# A minibinder for Arabidopsis CLPS1

The target is the chloroplastic ATP-dependent Clp protease adapter protein CLPS1 of Arabidopsis thaliana.

Target sequence: AALGKGGGVLDKPIIEKTTPGRESEFDLRKSKKIAPPYRVILHNDNFNKREYVVQVLMKVIPGMTVDNAVNIMQEAHINGLAVVIVCAQADAEQHCMQLRGNGLLSSVEPDGGGC

Starting binder sequence: SIVERNRDDIFFIEFMYEIFAEEFKRMGVPSRALERRVRQHERFLKTVKDKALRARLKRVIAKFRALLAAAKRAEQ

A model of the two together, with the target as the first chain:
């Protein structure tokens, strides 16, 4: 991730060749230390069918499995809300926008660790 | 009604099977997740009284069990 307002620039491919592998421990540590986690919340709603909610989660959220999507949908129904994913703030905000763009109720908040 | 609720739940289970099967083809599915779903669906079956709905649910449970067996083989 970049410092500042540069949005739009993706994680650099340069690093992917070596790093993410660990060619530099600072790259890995910097990513974890300076990007405090945020959580994307899905809220219960009575408008969308269960099938649609699962399909949107799998379409929008990277790495989303069927089992997790079903669990998240059910948790939101039972408890009023569920955590969808924990990630860096910029990614969390993008996911929230995509969930909302598909008609789901979503919000973002810092993940309980404090920063 | 209970019959309508059960019908909707079985329809969702059939949907769930289809996307589990597709995910399995693309990247595999942990057998543990499929075991949980089979147990969940078998518990649900005990509560369904309507004969036609029971037959429908039994068929999709059998599909989940076949997928579970395939997942276990892939993990060996």
């Amino acid at each position: 991730a970049a410092l500042g307002k540069g949005g739009g620039v993706l994680d650099k491919p340069i690093i992917e060749k070596t790093t993410p592998g660990r060619e530099s421990e600072f790259d890995l540590r910097k990513s974890k230390k300076i990007a405090p986690p945020y959580r994307v919340i899905l809220h219960n709603d009575n408008f969308n069918k269960r099938e649609y909610v699962v399909q949107v989660l799998m379409k929008v959220i990277p790495g989303m499995t069927v089992d997790n999507a079903v669990n998240i949908m059910q948790e939101a129904h039972i408890n009023g809300l569920a955590v969808v994913i924990v990630c860096a703030q910029a990614d969390a905000e993008q996911h929230c926008m995509q969930l909302r763009g598909n008609g789901l109720l979503s919000s973002v908040e810092p993940d309980g660790g404090g920063c | 009604s209970i019959v309508e609720r059960n019908r909707d739940d079985i329809f969702f289970i059939e949907f769930m099977y289809e996307i589990f099967a597709e995910e399995f083809k693309r990247m595999g599915v942990p057998s543990r997740a499929l075991e949980r779903r089979v147990r969940q669906h078998e518990r649900f079956l005990k509560t369904v009284k309507d004969k036609a709905l029971r037959a429908r649910l039994k068929r999709v449970i059998a599909k989940f069990r076949a997928l579970l067996a395939a997942a276990k083989r892939a993990e060996q």

Every structure and binding outcome here is a prediction computed from a modelled interface, not a measurement.

## The edges of the interface

The first mutant changes D to E at position 8, and against the starting binder as parent, the predicted outcome is a wash. Either residue, in binder helix 1, hydrogen bonds to target R50 through its backbone. That bond and the negative charge both survive, although binder E23 stops packing against target V66. The parent keeps D8.

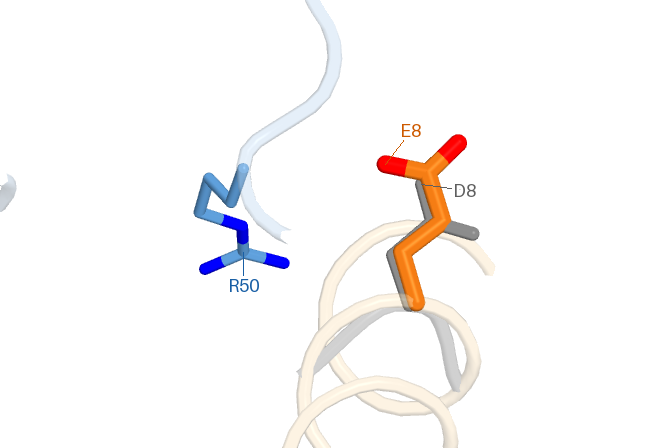
D to E at position 8 beside target R50, with the old side chain gray, the new one orange and target residues blue. These views use one predicted model apiece and draw its polar contacts as dashes; only those that persist from model to model count as bonds in the text.

The binder bearing Q to N at position 40 is predicted to engage the target about as tightly as the parent does. Q40, in helix 2, only grazes target Q74, and the shorter N40 makes no lasting contact. There seems to be little to lose here, and Q40 stays.

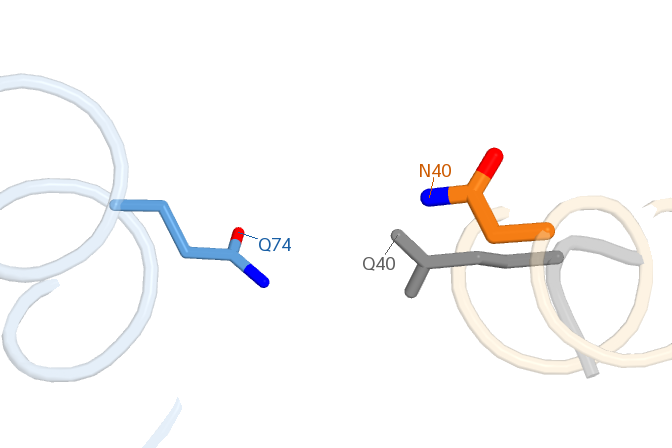
Q to N at position 40, with target Q74.

## Around target V70 and D67

With M to E at position 16, predicted engagement wanes sharply. M16, in helix 1, rests against target V70, whereas the mutant cannot be placed on the target with confidence. A carboxylate is costly to strip of water, and a valine offers no polar partner in return, which probably explains the loss.

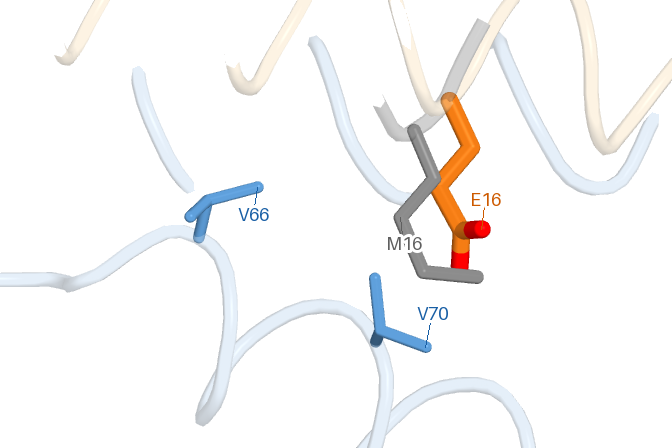
M to E at position 16, with target V66 and V70.

When R to N at position 37 is introduced into the parent, modelled binding declines steeply. From helix 2, R37 forms a salt bridge with target D67, hydrogen bonds to that residue's backbone and to target N71, and lies against target V70. The mutant has no reliable pose, perhaps because asparagine is too small to take over any of these roles.

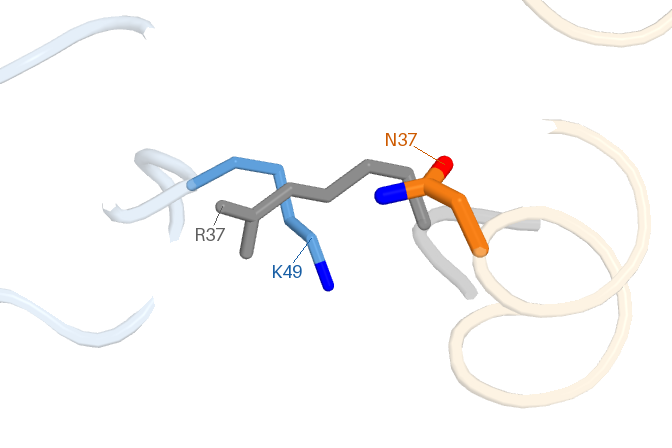
R to N at position 37, with the parent overlaid on the mutant's pose and target K49 drawn.

Changing F to W at position 12 is expected to compromise binding severely. F12, in helix 1, nestles among target R50, E51, V54, V70 and M73, but with W12 no convincing complex emerges. Tryptophan is still aromatic, so the likely difficulty is fitting its larger ring system into a space that suits a phenyl ring.

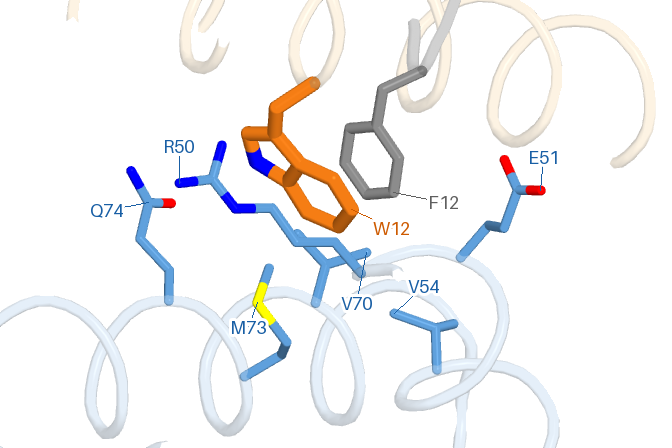
F to W at position 12, with target R50, E51, V54, V70, M73 and Q74.

For R to K at position 36, the predicted outcome relative to the parent is a gain. Both residues reach from helix 2 to form a salt bridge with target D67, so the contacts do not explain the difference. Lysine's more compact charged group may fit better beside binder R37. This mutant becomes the parent.

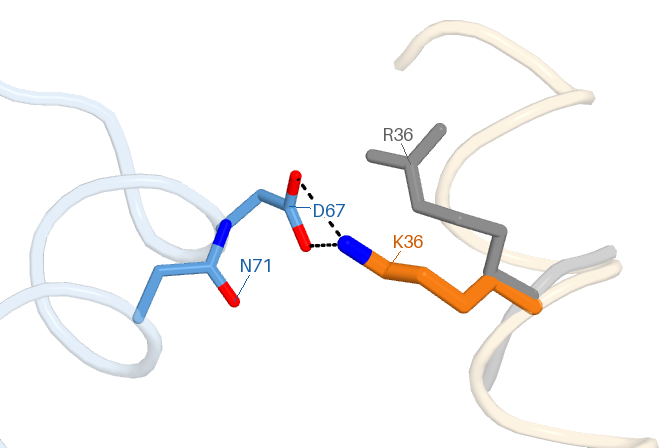
R to K at position 36, with target D67 and N71.

The mutant with F to Y at position 20 is predicted to hold the target less tightly than the new parent does. Either ring, in helix 1, lies against target V66 and D67, and tyrosine adds a hydrogen bond to D67. Elsewhere, binder I19 gains contact with target M58 while binder F12 loses target V70. The new bond may not repay that loss and the cost of desolvating a hydroxyl. F20 stays.

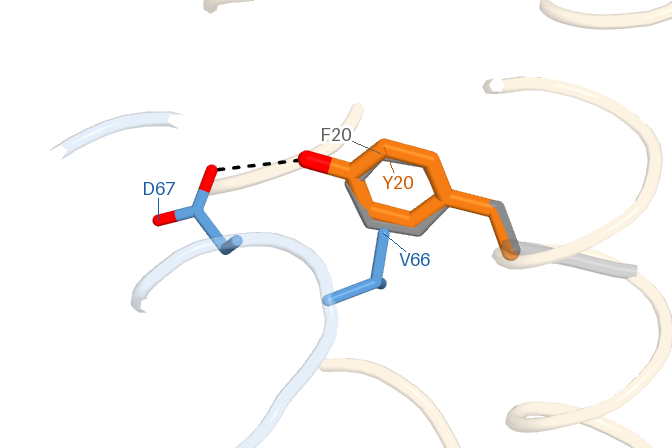
F to Y at position 20, with target V66 and D67.

## Along binder helix 1

With D to Q at position 8, computed engagement falls far below the parent's. The backbone hydrogen bond to target R50 persists, but binder E23 and A33 no longer pack against target V66 and D67, respectively. Binder D9 picks up contacts with target G4, and binder R5 comes near the like charge of target K5. Since glutamate is tolerated and the similarly sized glutamine is not, negative charge appears to matter here.

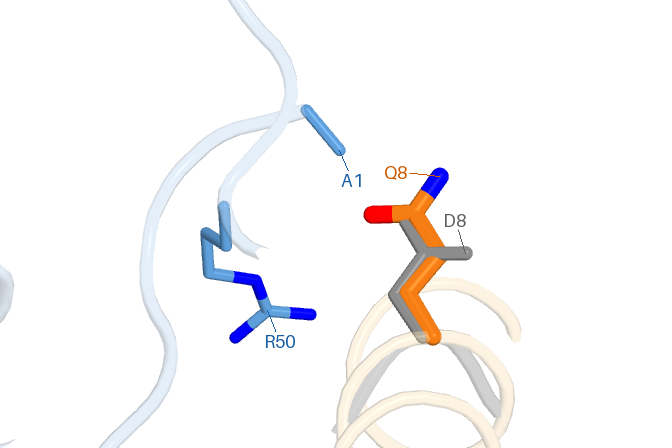
D to Q at position 8, with the parent overlaid on the mutant's pose and target A1 and R50 drawn.

When F to Y at position 15 enters the parent, predicted binding declines greatly. F15 sits against target E51, V54 and Q55, while the mutant's placement is uncertain. The only addition is a hydroxyl, which suggests that the ring's tip has neither spare room nor a suitable polar partner.

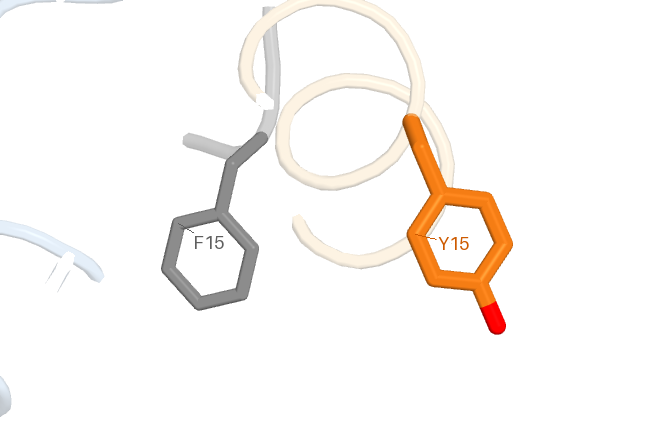
F to Y at position 15, with the parent overlaid on the mutant's pose.

An edit of E to W at position 23 is expected to impair binding badly. E23 touches target T65 and V66 and hydrogen bonds to the V66 backbone, whereas W23 yields no dependable complex. Tryptophan cannot replace a carboxylate as a hydrogen bond acceptor, and its bulk may add to the problem.

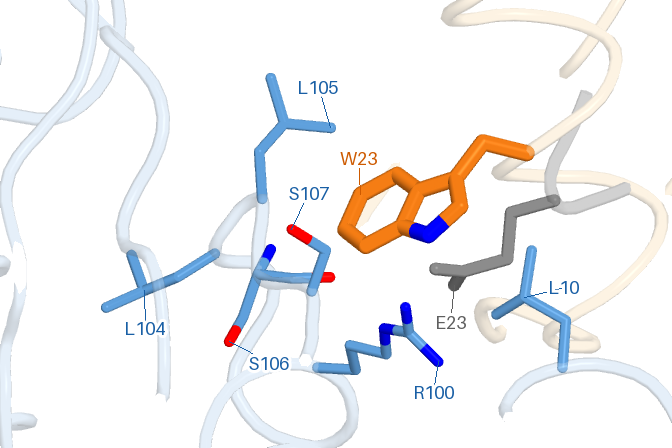
E to W at position 23, with the parent overlaid on the mutant's pose and target L10, R100 and L104 to S107 drawn.

The predicted result of F to M at position 20 is a large loss against the parent. The ring that covers target V66 and D67 is gone, and the mutant has no well-defined docking position. Methionine is nonpolar but flexible. Taken with the tyrosine mutant, this suggests a preference for a flat, rigid ring with no polar group.

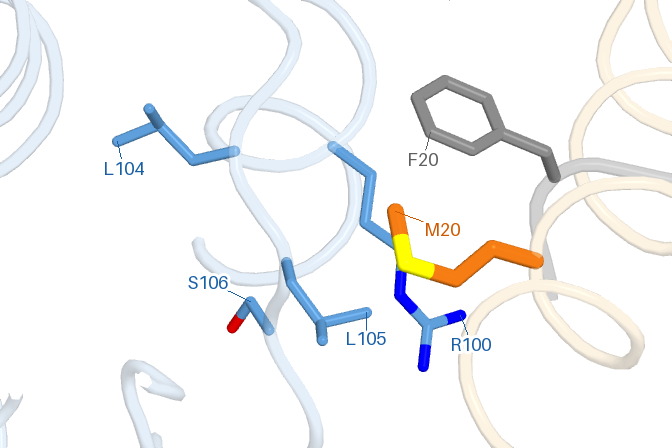
F to M at position 20, with the parent overlaid on the mutant's pose and target R100, L104, L105 and S106 drawn.

A binder carrying F to T at position 15 is modelled as engaging far less tightly than the parent. No trustworthy arrangement replaces the packing of F15 against target E51, V54 and Q55. Threonine is probably too short to span this patch, and its branching is unfavorable in a helix. Neither it nor tyrosine stands in for phenylalanine.

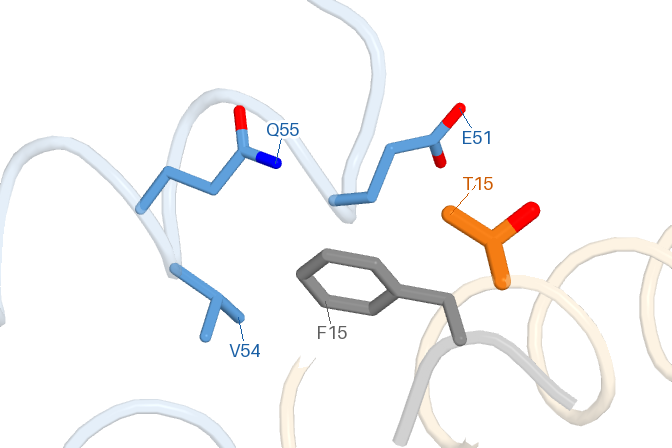
F to T at position 15, with target E51, V54 and Q55.

Predicted engagement drops steeply with D to R at position 8. Where D8 bonds through its backbone to target R50, the mutant gives no credible pose. Arginine would bring a positive charge near R50, consistent with the preference for an acid inferred from glutamate and glutamine.

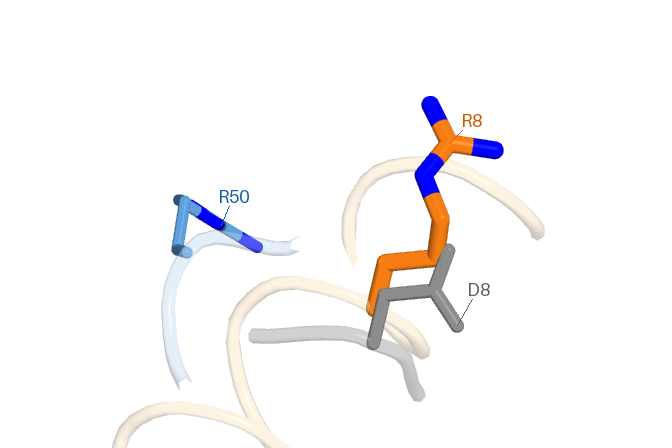
D to R at position 8, with target R50.

When F to N at position 11 is introduced, predicted binding improves. F11 leans on target E51, which N11 scarcely reaches, and binder I19 gains contact with target M58. A small polar residue may suit this charged neighbor better than a large nonpolar ring, or may let the helix settle differently. N11 joins K36 in the parent.

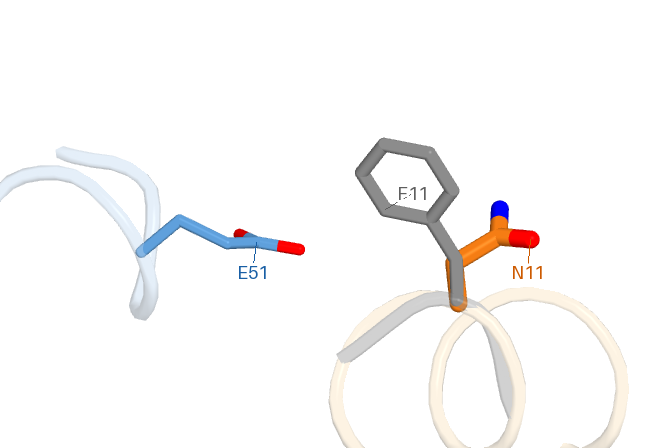
F to N at position 11, with target E51.

Changing I to L at position 19 is expected to improve binding over that parent. I19 contacts target M58 and V66, while L19 keeps only V66, so the contacts alone do not account for the gain. Leucine branches farther from the backbone and generally favors helices, which may help. L19 is carried forward.

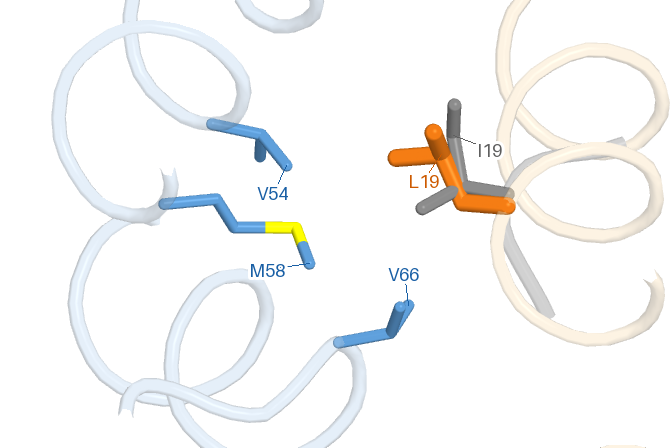
I to L at position 19, with target V54, M58 and V66.

For F to K at position 12, the computed outcome is a heavy loss against the parent. The mutant cannot be positioned reliably once the ring that meets target R50, E51, V54, V70 and M73 is removed. Lysine probably fills this partly nonpolar site poorly and brings a like charge toward R50.

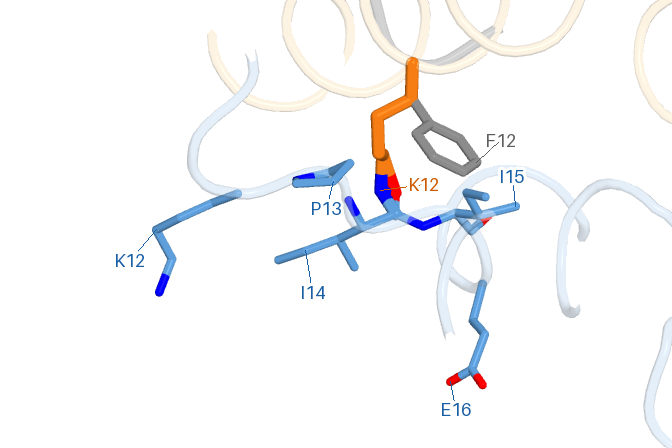
F to K at position 12, with the parent overlaid on the mutant's pose and target K12, P13, I14, I15 and E16 drawn.

## Binder helix 2 beside target N71

The binder with R to H at position 37 is predicted to engage about as tightly as the parent. H37 gives up arginine's salt bridge and its contacts with target V70 and N71, but hydrogen bonds to target D67, while binder K36 gains a hydrogen bond to N71. This sharing of roles may explain why histidine is tolerated. Asparagine's result comes from a parent with R36, so the two are not strictly comparable. R37 stays.

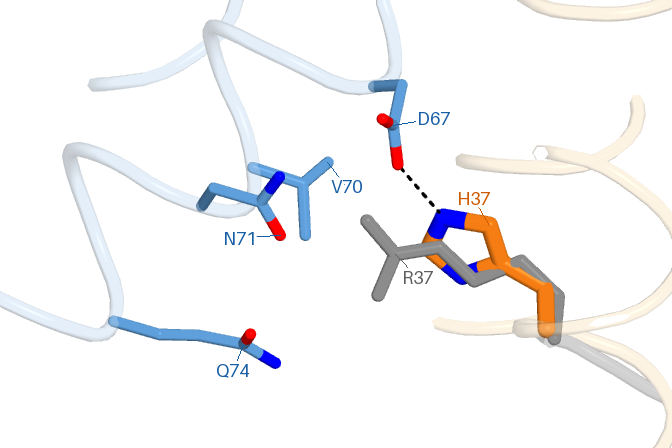
R to H at position 37, with target D67, V70, N71 and Q74.

## The interface as a whole

The best design in the series combines R to K at position 36, F to N at position 11 and I to L at position 19. Its interface is confidently modelled, and its predicted binding is far better than the starting binder's.

Final sequence: SIVERNRDDINFIEFMYELFAEEFKRMGVPSRALEKRVRQHERFLKTVKDKALRARLKRVIAKFRALLAAAKRAEQ

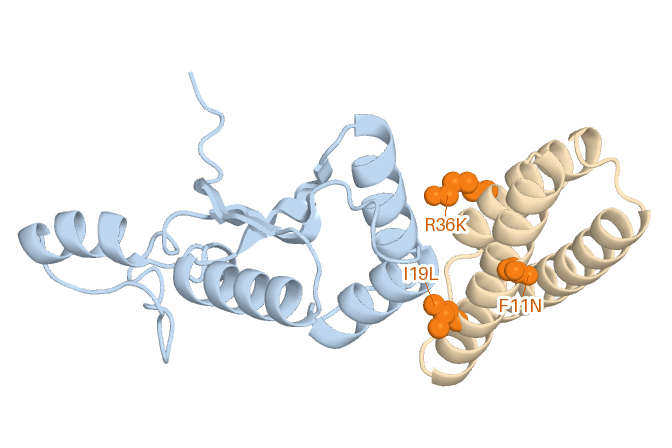
The final complex, with the target pale blue, the binder pale orange and side chains that differ from the start as orange spheres.

The predictions favor a closely fitted nonpolar face on binder helix 1, covering target V54, V66, V70 and M73. Phenylalanine is preferred at positions 12, 15 and 20, methionine at 16 and leucine at 19. Position 11, beside target E51, does better with a small polar residue.

Around that face, they favor an acid at binder position 8 near target R50, where the unvaried binder D9 forms a salt bridge, and a hydrogen bond acceptor such as E23 for the target V66 backbone. On helix 2, lysine at 36 and arginine or histidine at 37 suit target D67 and N71.

The edits to avoid, on these predictions, are those that enlarge, hydroxylate or remove the central phenyl rings, put charge at 12 or 16, neutralize or reverse the charge at 8, or place tryptophan at 23 or asparagine at 37.